Designing a nanobody against a Desulfolutivibrio response regulator

A phenylalanine in a surface loop was the landmark of this site on a response regulator from Desulfolutivibrio. Around it lay further loop residues, some of them acidic, and helices bearing glutamates, an arginine and several aromatic rings. The binder was a nanobody of 117 residues. No experiments were done: every structure was modelled, and every change in binding was judged by computation.

The target sequence: MATICIADDDITSRHTLRAIVSGEGHDVVEASDGAEALRAVNERRVDLLLTDIFMPGVEGLEVIRILRESHPGLPVIAFTTGSTFTAYETLNWARSYGVSGALTKPFSREDILGEVRKVLPRA

The starting nanobody: EVQLVESGGGLVQPGGSLRLSCVGSGRTVSRNSMGWYRQAPGQEPEFLARIFKSGGTHYADSVKGRFTISRDLAKSTVYLQMDYLKPEDTAVYYCNAVLPAQKRTAWGQGTQVTVSS

Co-folded model of the target and the binder:
Amino acid sequence: MATICIADDDITSRHTLRAIVSGEGHDVVEASDGAEALRAVNERRVDLLLTDIFMPGVEGLEVIRILRESHPGLPVIAFTTGSTFTAYETLNWARSYGVSGALTKPFSREDILGEVRKVLPRA
Amino acid sequence: EVQLVESGGGLVQPGGSLRLSCVGSGRTVSRNSMGWYRQAPGQEPEFLARIFKSGGTHYADSVKGRFTISRDLAKSTVYLQMDYLKPEDTAVYYCNAVLPAQKRTAWGQGTQVTVSS
């Protein structure tokens, strides 16, 4: 049982992710942009951040940079949509910040749960 | 519509310095985070540095302390100052912009940097 923040400006994607992780017994905090994600992590105990790279406002890469400074132990799983080349390059940068996982949309339920289980203790 | 043009590459001796420029169309530089990557033949692209809209920066460990990213918003230009260059820095250097509203990134055509004695 963990508290997972899901940051994604796409409501369909965010609700799908919520359903998947809630089905595993996790509590969910939703954020529709990077500013909401930063507030959620600062105001609540969050055990994992799932974040889209391509969010308006405070972009996902900057969210990761900021939280690496303020919450260095917080695991982050990053995801994005794009062409193979563009998505590869963006996720490579996110991985250089030591994110715990990276996925390209579209992803399966198994892909998400696999990454979540790798970073959360007590499977 | 988004165009990024790198310049400033060339031949330089080991230990030398070079400053790369990337001019972005319209408000690309002011509205988006900007980065530099490089690619040597037969290698995957390597992230080097990023400057965010806020002005915050991040560097890859391989170049930290030697490379500095900066920008001039009035000139719509991002710079990469490269100091203490080594032969292994030889590559094509690319400027990059993250475009969150369009869910993509944009790339320049690259500028060649060659470090040799």

Numbering runs sequentially along each chain and follows no antibody scheme. At the start, the nanobody's CDR3 loop covered that phenylalanine, the target's Phe54. Its CDR2 faced the target's Glu62 and Arg65, and its framework leaned against the target's helix from Tyr88 to Tyr97. Each round made substitutions in the current lead, the best nanobody so far, and was compared with it.

Round 1 changed arginine 50 to asparagine, valine 98 to methionine and proline 100 to threonine, and predicted affinity rose. In CDR2, Arg50 had rested against the target's Trp93, whereas Asn50 hydrogen-bonded to the target's Tyr97. In CDR3, Met98 kept the valine's contact with the target's Phe54 and also reached its Leu61. Thr100 settled against the target's Phe54 and Met55, which the proline had only grazed. Fuller coverage of this hydrophobic patch probably helped, though no single substitution could be credited. All three were carried forward.

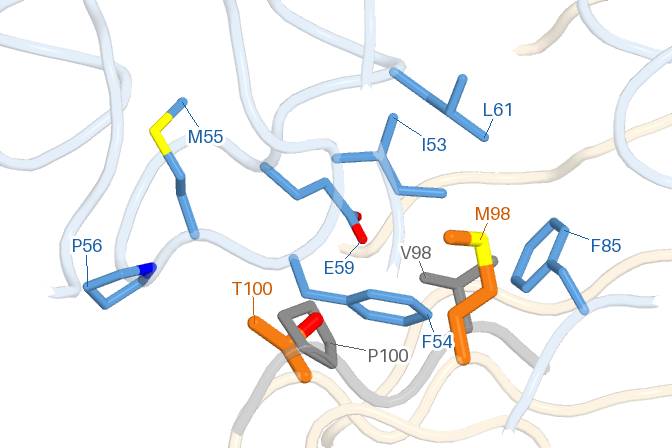
Valine 98 to methionine and proline 100 to threonine near the target's Phe54, Met55 and Leu61, with old side chains gray, new ones orange and target residues blue. Dashes in these pictures mark polar contacts in a single prediction; the discussion ignores those that don't recur across predictions.

Round 2 took lysine 53 to arginine and threonine 57 to tryptophan, both in CDR2, and predicted affinity held about level. Lys53 had lain against the target's Glu59. Arg53 added a salt bridge to it and a hydrogen bond to the backbone of the target's Gly57. Trp57, like the threonine, hardly met the target's Arg65. The extra polar contacts brought no clear gain, and the current lead stayed.

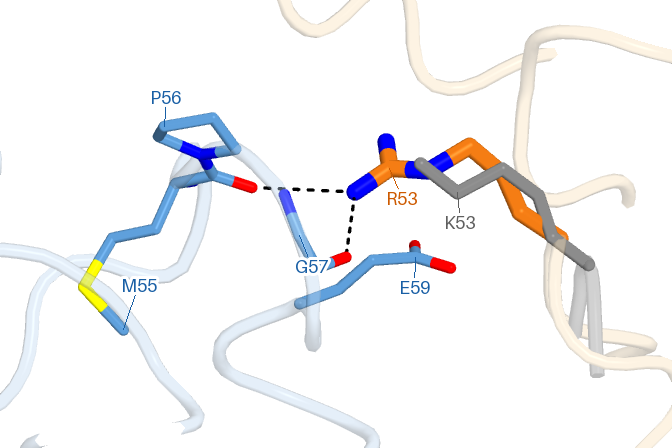
Lysine 53 to arginine beside the target's Gly57 and Glu59.

With glycine 56 to serine and threonine 105 to valine, round 3 raised predicted affinity. Ser56 in CDR2 hydrogen-bonded to the target's Glu62, something glycine has no side chain to do. In CDR3, Thr105 had touched the target's Phe85 and bonded to the backbone of its Thr84. Val105 gave up that bond but nestled against both residues and the target's Phe54. Each new side chain seemed to suit its surroundings, a hydroxyl by an acid and a methyl group among rings. This design became the current lead.

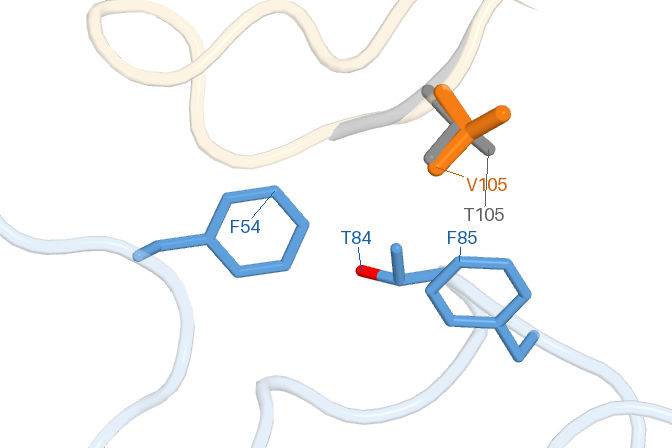
Threonine 105 to valine among the target's Phe54, Thr84 and Phe85.

Round 4 returned methionine 98 to valine and threonine 100 to proline. Predicted affinity fell sharply. Met98 had spanned the target's Ile53, Phe54 and Phe85, and Thr100 had reached its Met55, but the restored residues touched only Phe54. The nanobody's Ser56 also lost its bond to the target's Glu62. Since Asn50 remained, the result suggested that at least one of the CDR3 substitutions from round 1 mattered in its own right. Both reversions were discarded.

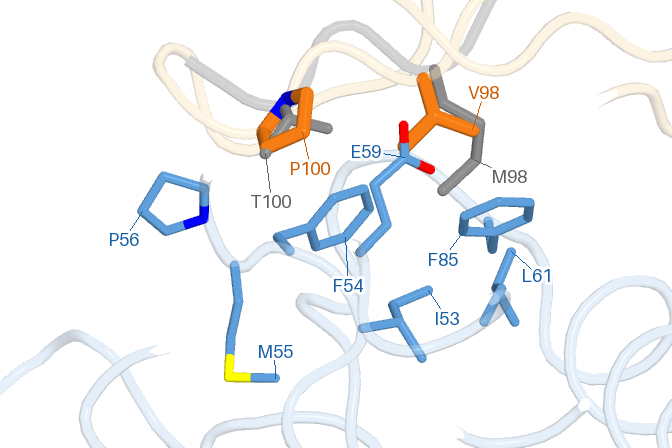
Methionine 98 to valine and threonine 100 to proline near the target's Ile53, Phe54, Met55 and Phe85.

In round 5, histidine 58 to asparagine and valine 105 to isoleucine produced a large fall in predicted affinity. His58 in CDR2 had sat against the target's Arg65 and Tyr97 while hydrogen-bonding to both the side chain and backbone of its Ser96. Asn58 kept only the Tyr97 contact. Ile105 still met the target's Phe54 but traded Thr84 and Phe85 for neighbours including Glu89 and Trp93. It touched more of the target, yet that evidently did not rescue the pair, and neither was kept.

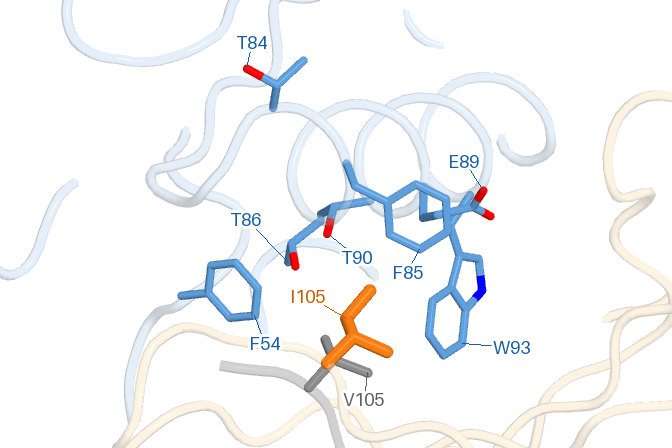
Valine 105 to isoleucine with the target's Phe54, Phe85, Glu89 and Trp93.

Round 6 combined tyrosine 59 to histidine, leucine 99 to aspartate, threonine 100 to isoleucine and lysine 103 to proline. Predicted affinity dropped steeply, and the nanobody could not be placed reliably on the target. Its Tyr59 and Leu99 had been marginal, while Thr100 had covered the target's Phe54 and Met55. Lys103 in CDR3 had formed a salt bridge with the target's Asp9 and bonded to the backbone of its Phe54. Proline can do neither, making it a likely but unproven culprit. The current lead stood.

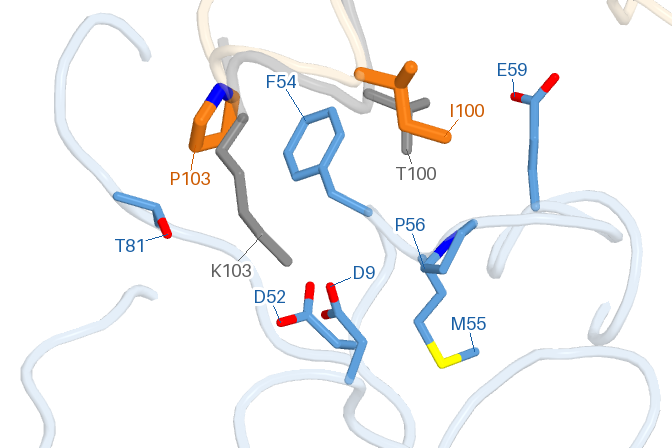
Lysine 103 to proline and threonine 100 to isoleucine near the target's Asp9, Asp52, Phe54 and Met55.

Round 7 restored asparagine 50 to arginine and serine 56 to glycine, and predicted affinity fell a long way. Gly56 could not keep the hydrogen bond to the target's Glu62. Position 50 made little contact as either residue, but the nanobody's framework Phe47 lost its hold on the target's Asn92 and Trp93. The long arginine may have disturbed that neighbouring fit. The variant was set aside.

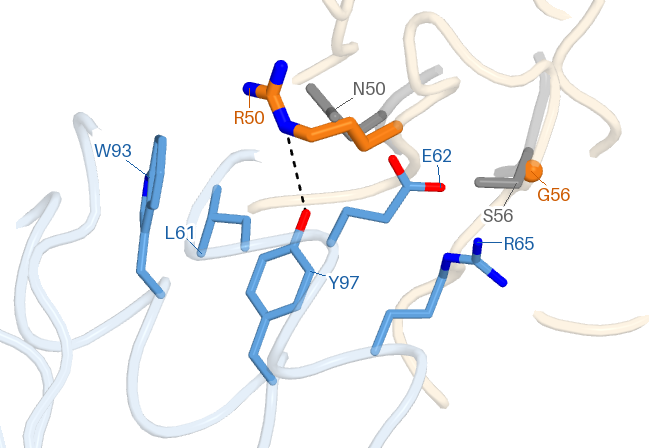
Asparagine 50 to arginine and serine 56 to glycine near the target's Glu62, Trp93 and Tyr97.

Round 8 altered CDR2 with lysine 53 to histidine, serine 54 to tyrosine, threonine 57 to valine and histidine 58 to lysine. Predicted affinity plunged, leaving no trustworthy model of the complex. Thr57 had done little, but Lys53 had paired with the target's Glu59, Ser54 with its Glu62 and His58 with its Ser96. Replacing these polar partners together probably removed much of the loop's grip, and nothing was retained.

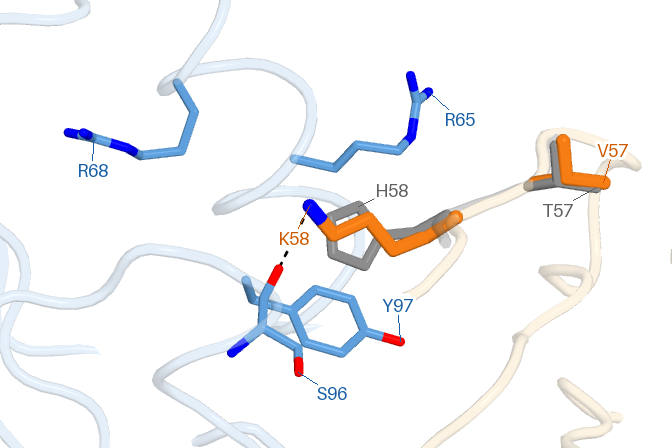
Histidine 58 to lysine and threonine 57 to valine by the target's Arg65, Ser96 and Tyr97.

Serine 33 to glycine, histidine 58 to tyrosine and threonine 100 to leucine made up round 9, in which predicted affinity fell heavily. CDR1 lost the hydrogen bond from Ser33 to the target's Glu59. Tyr58 preserved most of the histidine's contacts, apart from the bond to the side chain of the target's Ser96. Leu100 stayed on the target's Phe54 but left Met55 for Glu59. That acid thus exchanged a hydroxyl partner for a greasy neighbour, plausibly a poor trade. The current lead was unchanged.

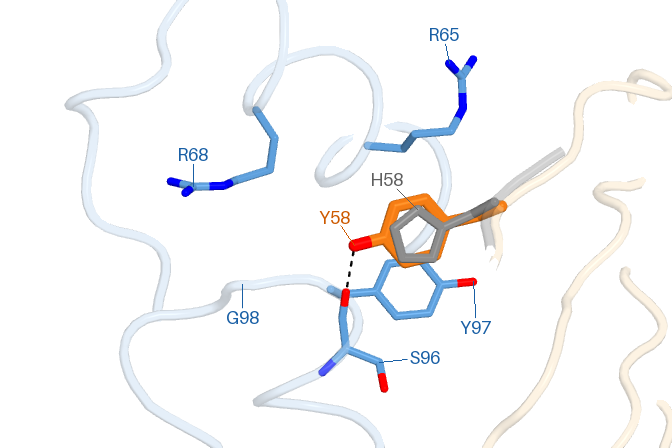
Histidine 58 to tyrosine against the target's Arg65, Ser96 and Tyr97.

Round 10 brought histidine 58 to tyrosine, methionine 98 to phenylalanine and lysine 103 to leucine. The fall in predicted affinity was severe, and the binding position became uncertain. Tyr58 had still allowed a placement in round 9, so suspicion fell on CDR3. Leucine could not replace the lysine's salt bridge to the target's Asp9, and a rigid ring may not have fitted where methionine had threaded beside the target's Phe54 and Phe85. All three were dropped.

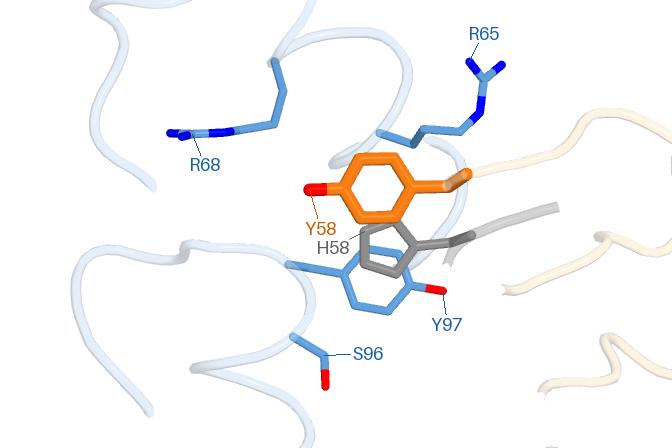
Histidine 58 to tyrosine with the target's Arg65, Arg68, Ser96 and Tyr97.

In round 11, phenylalanine 52 to histidine and serine 54 to glycine sent predicted affinity far down, with no dependable docking. The nanobody's Phe52 had lain across the target's Leu61, Glu62 and Tyr97, and its Ser54 had bonded to that same Glu62. A smaller, more polar ring and a missing hydroxyl could each have loosened CDR2. Neither was adopted.

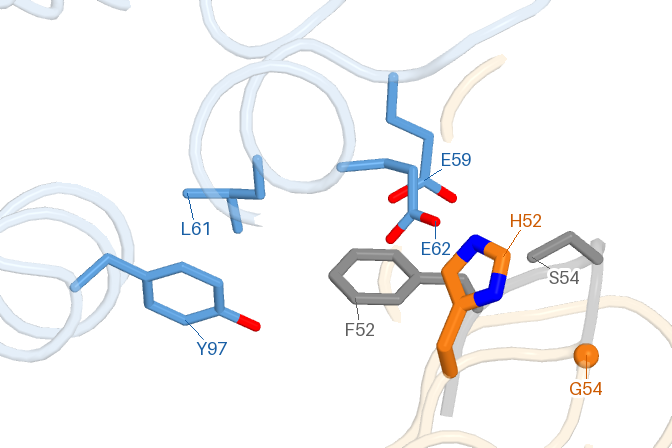
Phenylalanine 52 to histidine and serine 54 to glycine near the target's Leu61, Glu62 and Tyr97.

Round 12 tried asparagine 50 to valine, tyrosine 59 to valine, leucine 99 to glycine and arginine 104 to glutamate. Predicted affinity fell greatly, and no convincing complex emerged. None of the old residues had more than brushed the target in the current lead, so lost contacts did not explain the result. Altered loop shape, or added negative charge near an acidic site, might have contributed. The design was not taken further.

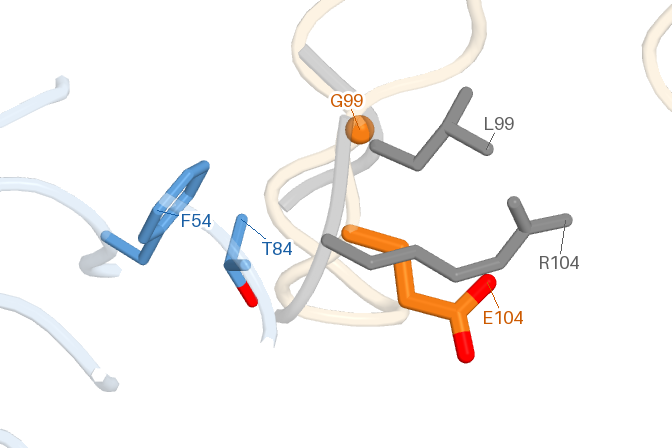
Arginine 104 to glutamate and leucine 99 to glycine near the target's Phe54 and Thr84.

Round 13 introduced serine 33 to aspartate, phenylalanine 52 to tyrosine, serine 54 to threonine and leucine 99 to phenylalanine. Predicted affinity sank markedly, and the nanobody's placement was unreliable. Asp33 put a negative charge where serine had bonded to the target's Glu59, so repulsion was a reasonable guess. The added bulk at nanobody positions 52 and 54, both beside the target's Glu62, or at the peripheral position 99 could not be judged separately. The current lead remained.

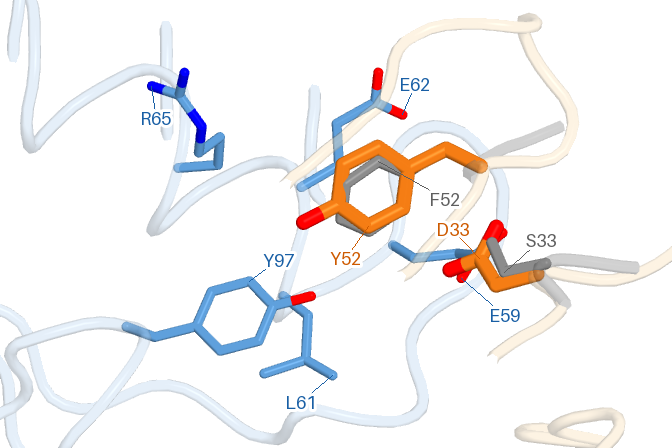
Phenylalanine 52 to tyrosine and serine 33 to aspartate, laid onto the earlier design's pose, with the target's Glu59, Leu61, Glu62 and Tyr97.

Histidine 58 to lysine and threonine 100 to tryptophan, in round 14, lowered predicted affinity substantially. Lys58 kept contact with the target's Tyr97 but lost its Ser96 and Arg65, the latter a like charge. Trp100 lay on the target's Pro56, away from Phe54 and Met55, perhaps because it was too large for the threonine's place. Both were left behind.

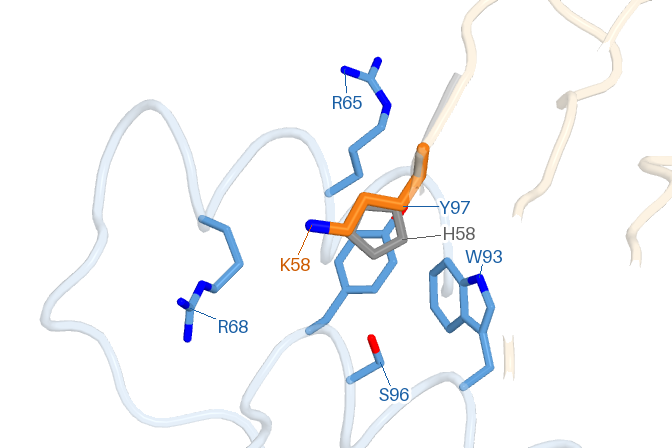
Histidine 58 to lysine near the target's Arg65, Ser96 and Tyr97.

Round 15 changed serine 30 to arginine, lysine 53 to arginine, threonine 57 to tryptophan and leucine 99 to isoleucine, and predicted affinity rose. Arg53 kept the lysine's salt bridge to the target's Glu59 and added a bond to the backbone of its Gly57. Position 30 in CDR1 had no lasting contact before or after, and positions 57 and 99 stayed at the fringe. Elsewhere, the nanobody's Asn50 regained its bond to the target's Tyr97, and its Lys103 added a salt bridge to the target's Asp52. Arg53 and Trp57 had made no clear difference in round 2, so the gain may have depended on the other two substitutions or on those kept from round 3. All four entered the current lead.

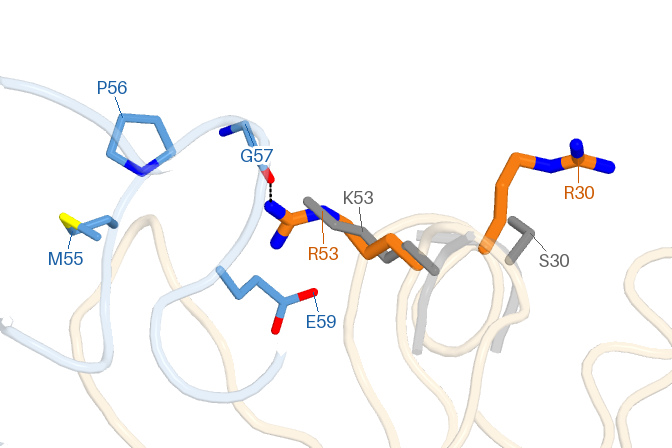
Lysine 53 to arginine and serine 30 to arginine, with the target's Gly57 and Glu59.

Round 16 reverted arginine 53 to lysine, serine 56 to glycine, methionine 98 to valine and threonine 100 to proline. A steep fall in predicted affinity followed. Lys53 only skimmed the target's Gly57 and Glu59, and Gly56 lacked the serine's bonds to the target's Glu62 and Arg65. Val98 and Pro100 again touched only the target's Phe54. The losses echoed rounds 4 and 7, and the current lead held.

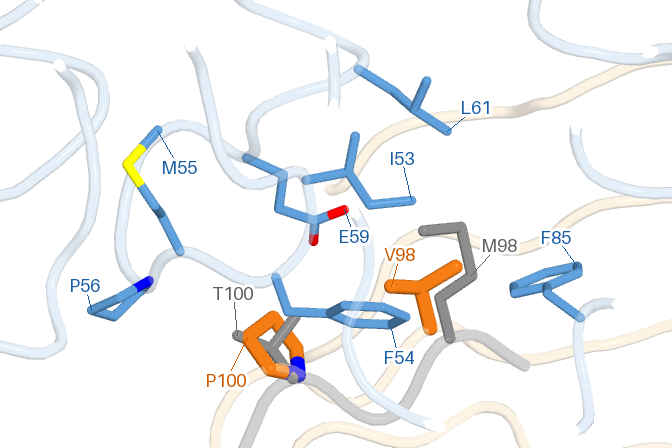
Threonine 100 to proline and methionine 98 to valine near the target's Phe54, Met55, Leu61 and Phe85.

In round 17, asparagine 50 to methionine, serine 54 to methionine and isoleucine 99 to valine cut predicted affinity deeply. Met50 touched the target's Leu61 in place of bonding to its Tyr97, and the nanobody's Met54 lost the serine's bond to the target's Glu62. Position 99 remained marginal. Nonpolar side chains apparently made poor replacements for these small hydrogen-bonding ones, and the variant was discarded.

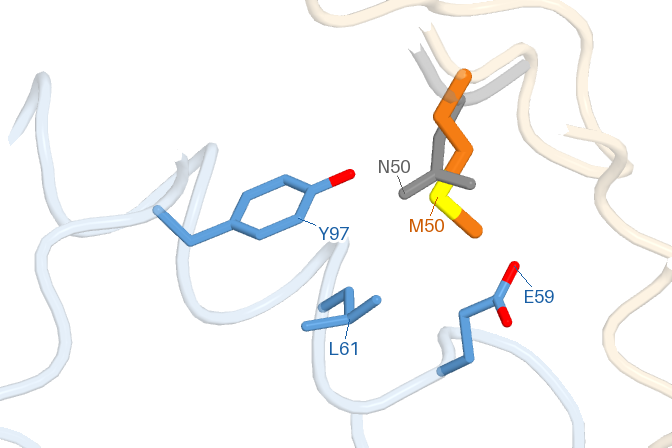
Asparagine 50 to methionine near the target's Leu61 and Tyr97.

Round 18 made phenylalanine 52 to asparagine, serine 56 to aspartate, histidine 58 to methionine and tyrosine 59 to arginine. Predicted affinity fell drastically, and the complex could not be modelled with confidence. The nanobody's Tyr59 had scarcely touched the target, but the other substitutions removed the ring over the target's Leu61, set an acid beside its Glu62 and took away the histidine bonded to its Ser96. Any of these could have contributed, and none was kept.

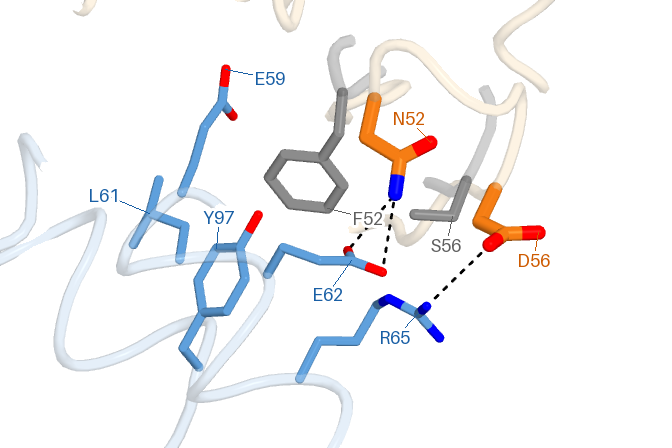
Phenylalanine 52 to asparagine and serine 56 to aspartate near the target's Leu61, Glu62, Arg65 and Tyr97.

The best design overall came from round 15 and carried the substitutions of rounds 1, 3 and 15. Its predicted affinity was far above that of the start, and its interface was modelled with confidence.

Its sequence: EVQLVESGGGLVQPGGSLRLSCVGSGRTVRRNSMGWYRQAPGQEPEFLANIFRSGSWHYADSVKGRFTISRDLAKSTVYLQMDYLKPEDTAVYYCNAMITAQKRVAWGQGTQVTVSS

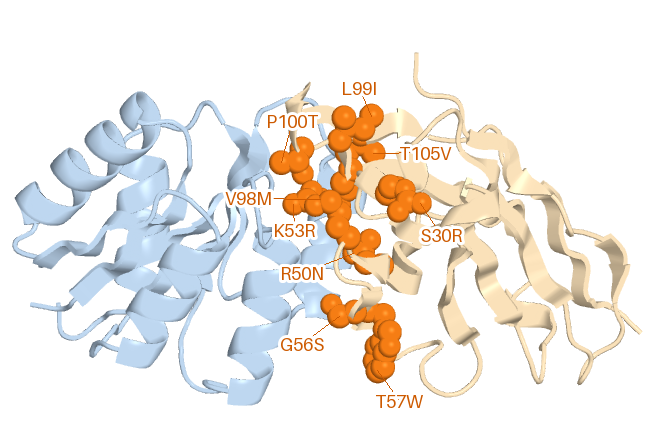
The whole final complex, with the target pale blue, the nanobody pale orange and side chains that differ from the start as orange spheres.

Although substitutions always came in groups, the predictions favored a consistent pattern. The target's hydrophobic patch around Phe54, Met55 and Phe85 was best covered by a long, flexible methionine at nanobody position 98, with compact threonine at 100 and valine at 105. The nanobody's Phe52 supplied a ring against the target's Leu61 and Tyr97, while framework residues, notably Phe47 and Trp107, covered the target's Trp93 and Glu89 respectively.

The target's acids favored positive charges and small hydroxyls: the nanobody's Lys103 for Asp9 and Asp52, its Arg53 and Ser33 for Glu59, and its Ser54 and Ser56 for Glu62. At the target's Ser96 and Tyr97, the preferred partners were the nanobody's His58 and Asn50, and every variant that replaced either fared much worse. The predictions argued against adding acids near the target's own, stripping out those serines, replacing Lys103 with an uncharged residue, shortening Met98, or putting proline or a bulkier side chain at position 100.